User: The target is an amidohydrolase family protein from an unclassified Streptomyces.

Target sequence: MNTLLITAVRVIAGPADRVTADGAVLVDESTGAVSAVGPAAELDATVDPQVPRLRCPGATVLPGMTDCHVHLAFDSGPDPIGTTAQATPAELSAGMAERARQLLTAGVTTLRDLGDRDALAVSLRSAITSGALPGPRILTATAPLTSHGGHCGFLGGEVTTDDDIRARIAHNASLGADVITTMTRNFSPCAVTLGRSIQTGRSAWRRSRRSRAVKEAVLIDRPPARRGGVRPCSRGR

Starting minibinder sequence: MRKIRIKNYEFEVGELGNYPIIFVFRYNDDGRLLHRRVIALKNLSYTDEEIRKILEEVAKLKKPPKIMIID

Predicted starting complex, target first:
């Protein structure tokens, strides 16, 4: 068992975000599972001395956050749609990998990408899962469904008829999509219902976090393997 | 994922599909992070020595682009 004992000035964990001053977290590095949380002195005394210690003075340990509405393909520049539409696959891949890494550094350990080009978020998800890149766990919609000429149509999800909609949903699922995104104002109720059915058939878990202004933080960082099932965040729609 | 240090730069080398992806971190003399960048190399056939030479040239740049594509 590859375990790691992390100590910090504060640990926030468990139901109701319990705060443990001078706390510690025992982590299984192979799975990312947290096996113990408690006062650092107690855990340090009881945990096998051979277990490595990561001491983080001045830091707070907290659970990773979930971001339920992300577009990794879009940069923060003045024209993200135009930039994404014109990007080469290499440029888009590098940008998406960097944006995912930045979100991880900011505390996001799970995200849902709701609109993507060329199924590149599926490729990125695989690279993160295999450990080839660092990054959060990614749930992806692949290309969002939109009417012909509708918003974000350049991402490849334009549909016209109900048959087009059903075919696109099946296609996106075959590419590995976890959810379906629709630009809903222009779609029939049938398309909305089908999208929800696919979404509810996937295993996921939800975290609702209110981030506090923390000047120093330590994430429990790992290759992606988080335990206990993951649900997508529900959107407030 | 492999880490390489050159002067005030740290590089982390990973892979996405057919692209080596290299995260670039530049630090000042006091060890504070000044900026970060990302490199995609356009194929997987670069040797470790070739990658290191590329990173040595990137380390000479004063203000590299945020995303670098290297052939």
């Amino acid at each position: 068992m590859n375990t790691l004992l992390i100590t910090a000035v504060r640990v926030i964990a468990g139901p109701a975000d319990r705060v443990t001053a001078d706390g510690a977290v025992l982590v299984d590095e192979s799975t990312g599972a947290v096996s113990a949380v408690g006062p650092a002195a107690e855990l340090d005394a009881t945990v096998d001395p051979q277990v490595p210690r990561l001491r983080c003075p001045g830091a707070t340990v907290l659970p990773g956050m979930t971001d339920c509405h992300v577009h990794l393909a879009f940069d923060s520049g003045p024209d993200p749609i135009g930039t994404t539409a014109q990007a080469t696959p290499a440029e888009l891949s590098a940008g998406m990998a960097e944006r995912a890494r930045q979100l991880l550094t900011a505390g996001v350990t799970t995200l849902r990408d709701l609109g993507d080009r060329d199924a590149l978020a599926v490729s990125l998800r695989s690279a993160i899962t295999s450990g080839a890149l660092p990054g959060p766990r990614i749930l992806t919609a692949t290309a969002p469904l939109t009417s012909h000429g509708g918003h974000c149509g350049f991402l490849g999800g334009e549909v016209t008829t109900d048959d087009d909609i059903r075919a696109r949903i099946a296609h996106n699922a075959s590419l590995g999509a976890d959810v379906i995104t629709t630009m809903t104002r222009n779609f029939s109720p049938c398309a909305v219902t089908l999208g929800r059915s696919i979404q509810t058939g996937r295993s996921a878990w939800r975290r609702s976090r209110r981030s506090r202004a923390v000047k120093e933080a330590v994430l429990i960082d790992r290759p992606p393997a988080r335990r206990g099932g993951v649900r997508p965040c529900s959107r407030g729609r | 994922m492999r880490k390489i240090r050159i002067k005030n730069y740290e590089f982390e080398v990973g892979e996405l599909g057919n692209y080596p992806i290299i995260f670039v971190f530049r630090y000042n003399d006091d060890g504070r992070l000044l900026h970060r960048r990302v490199i995609a190399l356009k194929n997987l056939s670069y040797t470790d020595e070739e990658i290191r030479k590329i990173l040595e040239e990137v380390a000479k740049l004063k203000k590299p682009p945020k995303i670098m594509i290297i052939d």

Advisor: Every structure and effect described here comes from computational prediction rather than measurement.

User: What does Y19A do to the binder?

Advisor: This variant is predicted to bind worse, so the starting design remains the template. Y19, on the binder's third strand, rests against target P89, A90 and S93, whereas alanine keeps no steady contact. Its methyl group is probably too short to reach that patch.

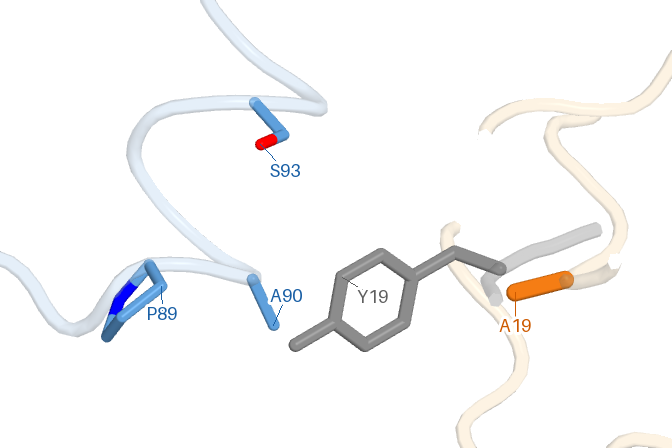
Y19A beside target P89, A90 and S93, with the old side chain gray, the new one orange and target residues blue. In every panel, a dashed line is a polar contact in that particular model; the text counts only contacts that most of the models share.

User: What about Y19L+R36Q?

Advisor: The pair is predicted to bind better and becomes the template. L19 keeps a nonpolar contact with target A90. On the fourth strand, R36 forms a salt bridge with target E98 but also lies near the positive target R101. Neutral Q36 gives up the bridge, stays against target Q102 and hydrogen-bonds to target T105, while binder F25 gains contact with R101. Relief of charge repulsion may help, though neither mutation is tested alone.

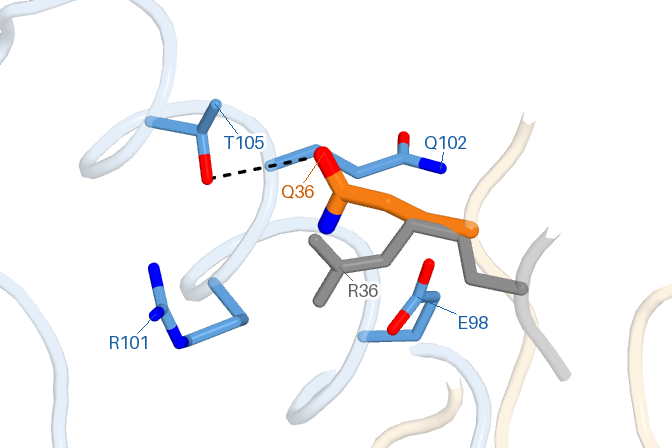
R36Q with target E98, R101, Q102 and T105.

User: How does I21V fare?

Advisor: It is predicted to bind far worse. In the template, I21 on the third strand lies against target A94 and L133; with valine, the binder cannot be placed reliably. Valine is only one carbon smaller, which suggests that this hydrophobic spot needs to be closely filled.

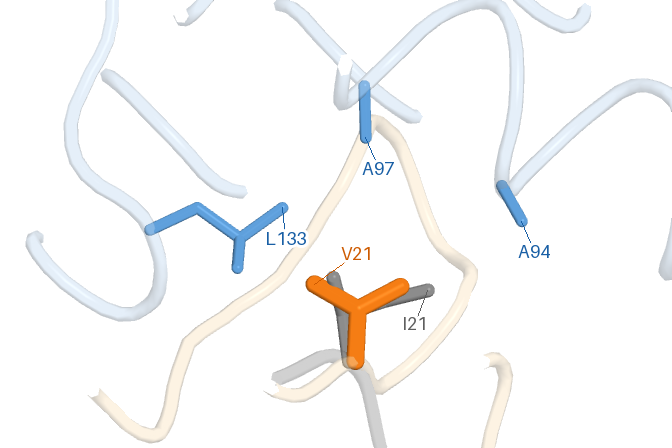
I21V, overlaid on the template's pose, with target A94, A97 and L133.

User: And A40W?

Advisor: Predicted binding is far worse. A40, on the fourth strand, only grazes target A94, and the tryptophan variant has no dependable binding position. There may be too little room for an indole ring beside the target helix.

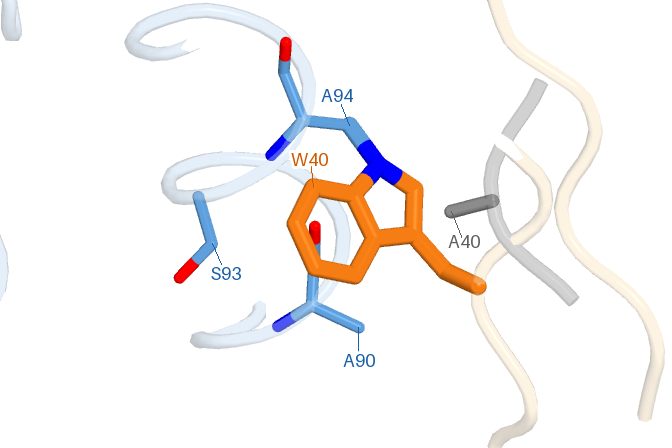
A40W near target A90, S93 and A94.

User: What happens with E12D+L19M+I21T+R32M?

Advisor: This combination is predicted to bind far worse, and its placement is uncertain. In the template, E12 on the second strand forms a salt bridge with target R101, L19 meets target A90, and I21 meets target A94 and L133. Binder loop residue R32 has no steady contact. A shorter acid at 12 or a small polar residue at 21 could be costly, but the effects cannot be separated.

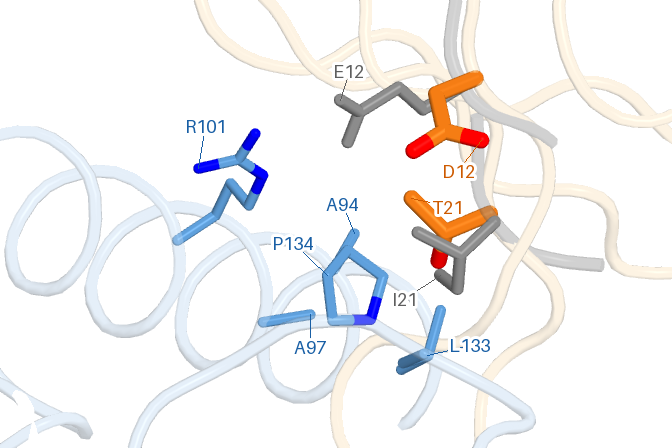
E12D and I21T, overlaid on the template's pose, with target A94, A97, R101, L133 and P134.

User: How does G14S+I21L compare with the template?

Advisor: It is predicted to bind far worse. G14, on the second strand, brushes target A132 and L133, and serine settles against L133. L21 reaches target A94 and L133 just as isoleucine does, while binder F23 loses contact with target E98. These modest changes do not readily explain so large a drop.

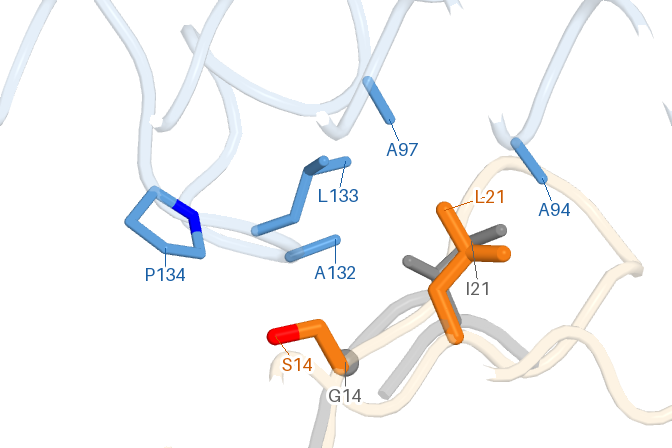
G14S+I21L with target A94, A97, A132, L133 and P134.

User: What is the effect of G14F+V38R?

Advisor: The variant is predicted to bind far worse, with no clear docking arrangement. V38, on the fourth strand, normally sits against target A94 and E98. Arginine could in principle pair with E98 but may be too long here, and phenylalanine at 14 may crowd target A132 and L133. Either could be responsible.

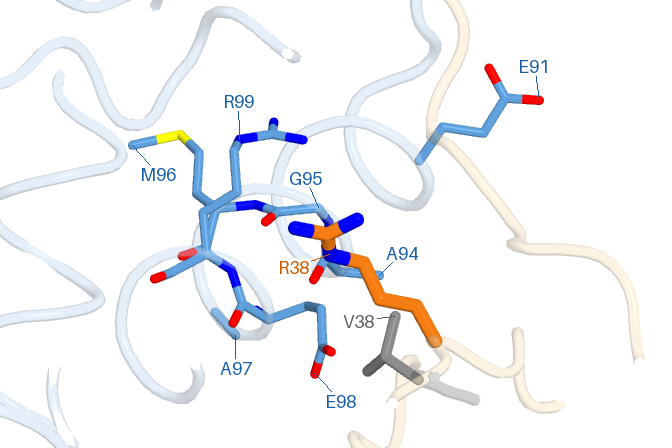
V38R, overlaid on the template's pose, with target E91, A94, G95, E98 and their neighbors.

User: What does E12S do alone?

Advisor: That single mutation is predicted to make binding far worse, leaving the complex poorly defined. Serine is short and uncharged, so it cannot reproduce the salt bridge from E12 to target R101. Position 12 appears to need a side chain that can engage this arginine.

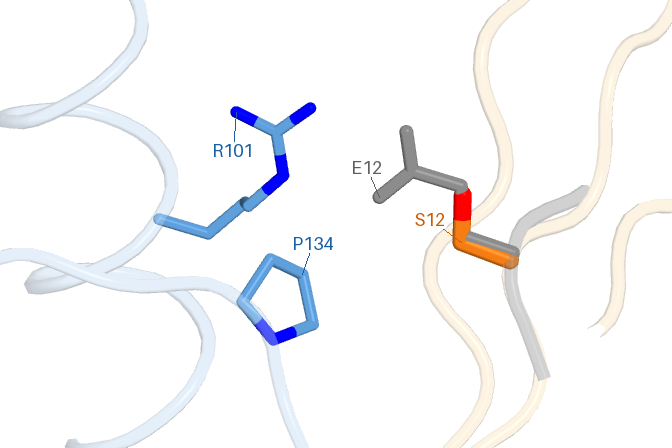
E12S, overlaid on the template's pose, with target R101 and P134.

User: And E12K+L19A?

Advisor: This pair is also predicted to bind far worse, and no reliable complex emerges. Lysine replaces the acidic partner of target R101 with a like charge, while alanine shortens the side chain that reaches target A90. Both could hurt, judging from E12S and Y19A.

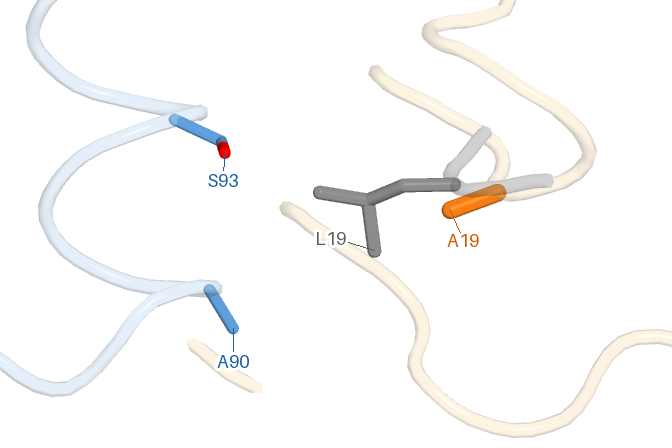
L19A with target A90 and S93.

User: What comes of M1Y+E12K+Q36D+A40G?

Advisor: Together they give far worse predicted binding and an uncertain position on the target. In the template, loop residue M1 touches target P134, E12 pairs with target R101, Q36 meets target Q102 and T105, and A40 skims target A94. Repulsion between K12 and R101 is plausible, but the other mutations may contribute.

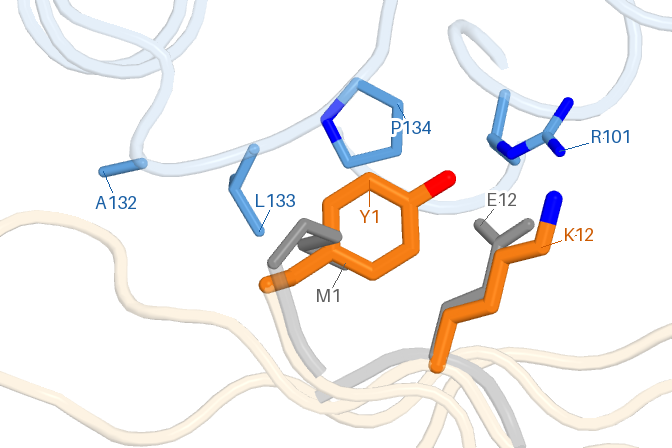
M1Y and E12K, overlaid on the template's pose, with target R101, A132, L133 and P134.

User: How about F23I+R37K?

Advisor: The variant is predicted to bind far worse and cannot be docked with confidence. F23, on the third strand, spans target helix residues A97, E98 and R101 and target loop residues L133 and P134. Binder R37 has only glancing contact with E98, and lysine preserves its charge. Loss of the broad aromatic ring is therefore the likelier cause, although it is not isolated.

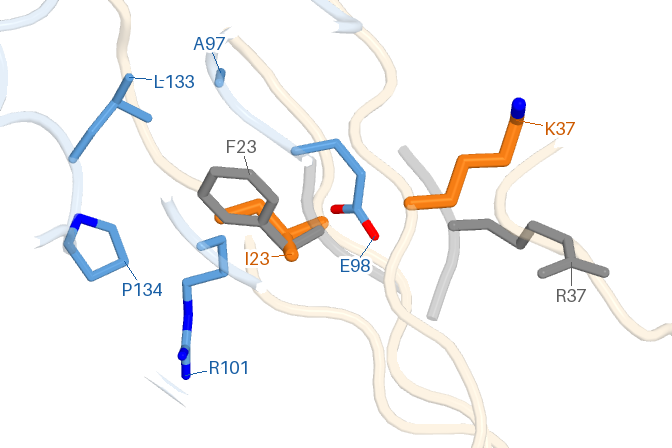
F23I+R37K, overlaid on the template's pose, with target A97, E98, R101, L133 and P134.

User: What does F25W+Q36Y change?

Advisor: Binding is predicted to be far worse. W25, on the third strand, lies against target R101 as F25 does. Y36 touches target E98, giving up glutamine's contact with target Q102 and hydrogen bond to T105. Binder M1 gains target A132 and L133, but binder F23 and I67 lose target E98 and G95, respectively. The larger side chains may shift how the sheet sits on the helix.

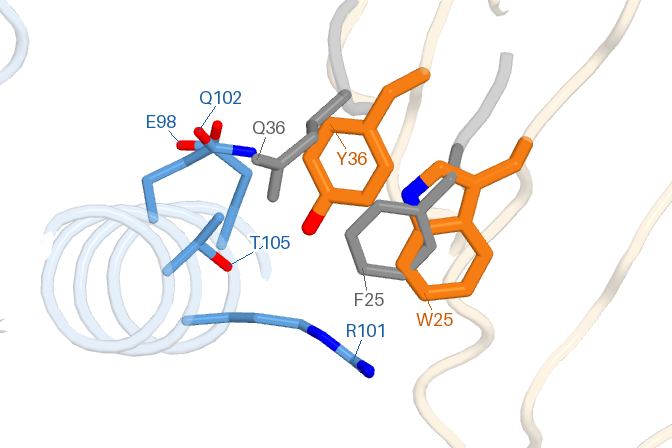
F25W+Q36Y with target E98, R101, Q102 and T105.

User: And E15I+L16A?

Advisor: It is predicted to bind far worse, with no trustworthy placement. On the template's second strand, E15 makes a backbone-to-backbone hydrogen bond with target A132, and L16 nestles against target S93, S123 and L124. A backbone bond need not depend on the side chain, so losing leucine's bulk may matter more, though the pair leaves this open.

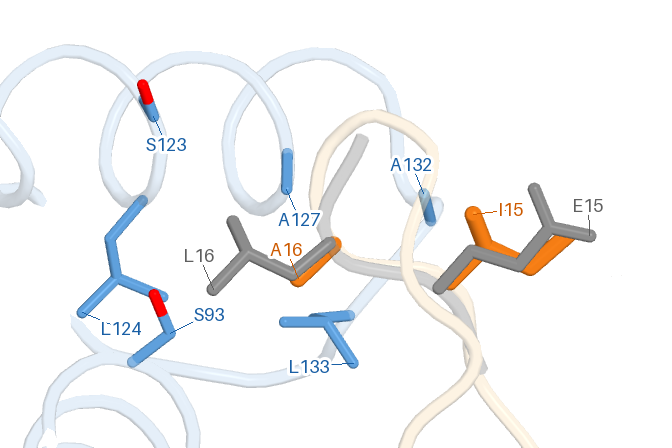
E15I+L16A, overlaid on the template's pose, with target S93, S123, L124, A127, A132 and L133.

User: What happens with P20Y?

Advisor: This variant is predicted to bind better, so P20Y joins Y19L+R36Q in the template. Neither proline nor tyrosine at this third-strand position has a steady target contact, so the contacts do not explain the gain. Proline lacks a backbone NH and often distorts strands, and replacing it might steady the sheet carrying binder L19, I21 and F23.

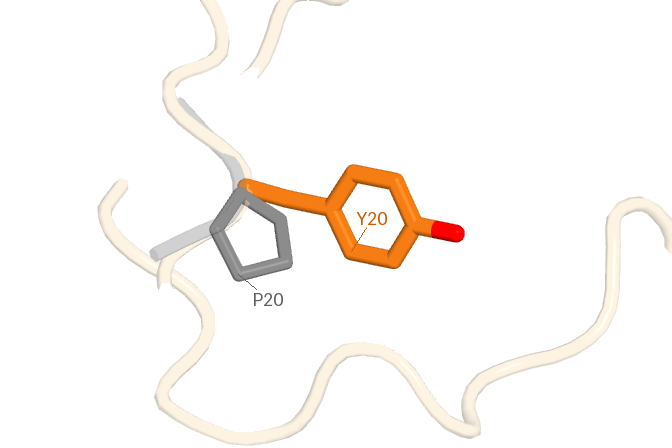
P20Y, with no target residue close enough to be drawn.

User: How does K3I+E12W+E15R+Q36S fare?

Advisor: It is predicted to bind better and becomes the template. W12 trades the salt bridge for contact with target R101 and P134; an indole can stack against both arginine and proline, which may explain why it is tolerated where serine is not. Q36 only brushes target E98, R101, Q102 and T105 in the preceding template, whereas S36 hydrogen-bonds to E98 and R101. R15 retains the backbone bond to target A132, and binder A40 gains contact with target A90. Position 3, on the first strand, has no steady contact before or after. No single mutation can take the credit.

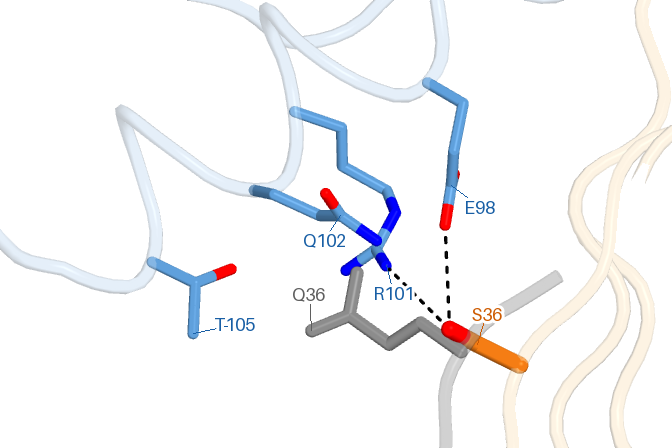
Q36S with target E98, R101, Q102 and T105.

User: Which design is best overall, and what does this target want from a binder?

Advisor: The best carries K3I+E12W+E15R+Y19L+P20Y+R36S. It is predicted to bind far better than the starting design, with a confidently modelled interface.

Its sequence is: MRIIRIKNYEFWVGRLGNLYIIFVFRYNDDGRLLHSRVIALKNLSYTDEEIRKILEEVAKLKKPPKIMIID

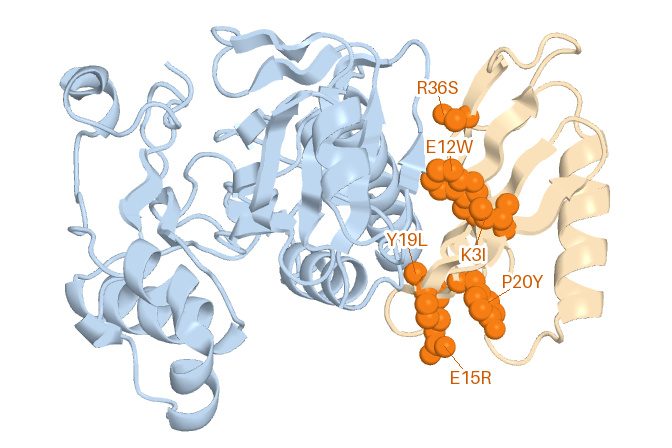
The whole final complex, with the target pale blue, the binder pale orange and side chains that differ from the start as orange spheres.

The predictions favor a sheet that lays hydrophobic side chains across the target helix around A90 to R101 and the loop at A132 to P134. Binder I21 and aromatic F23 bridge the two, flanked by L16 and V38, with position 19 large enough to reach target A90. Position 15 contributes through its backbone, with either glutamate or arginine, and tyrosine is preferred to proline at 20.

Around target R101, they favor tryptophan or glutamate at binder position 12, phenylalanine at 25 and a neutral hydrogen-bonding residue such as serine at 36.

The clearest things to avoid, from single mutations, are serine at 12, alanine at 19, valine at 21 and tryptophan at 40. Lysine at 12, leucine or threonine at 21, smaller residues at 16 or 23, and added bulk at 14, 25 or 38 also look unfavorable, but that evidence comes only from combined mutations.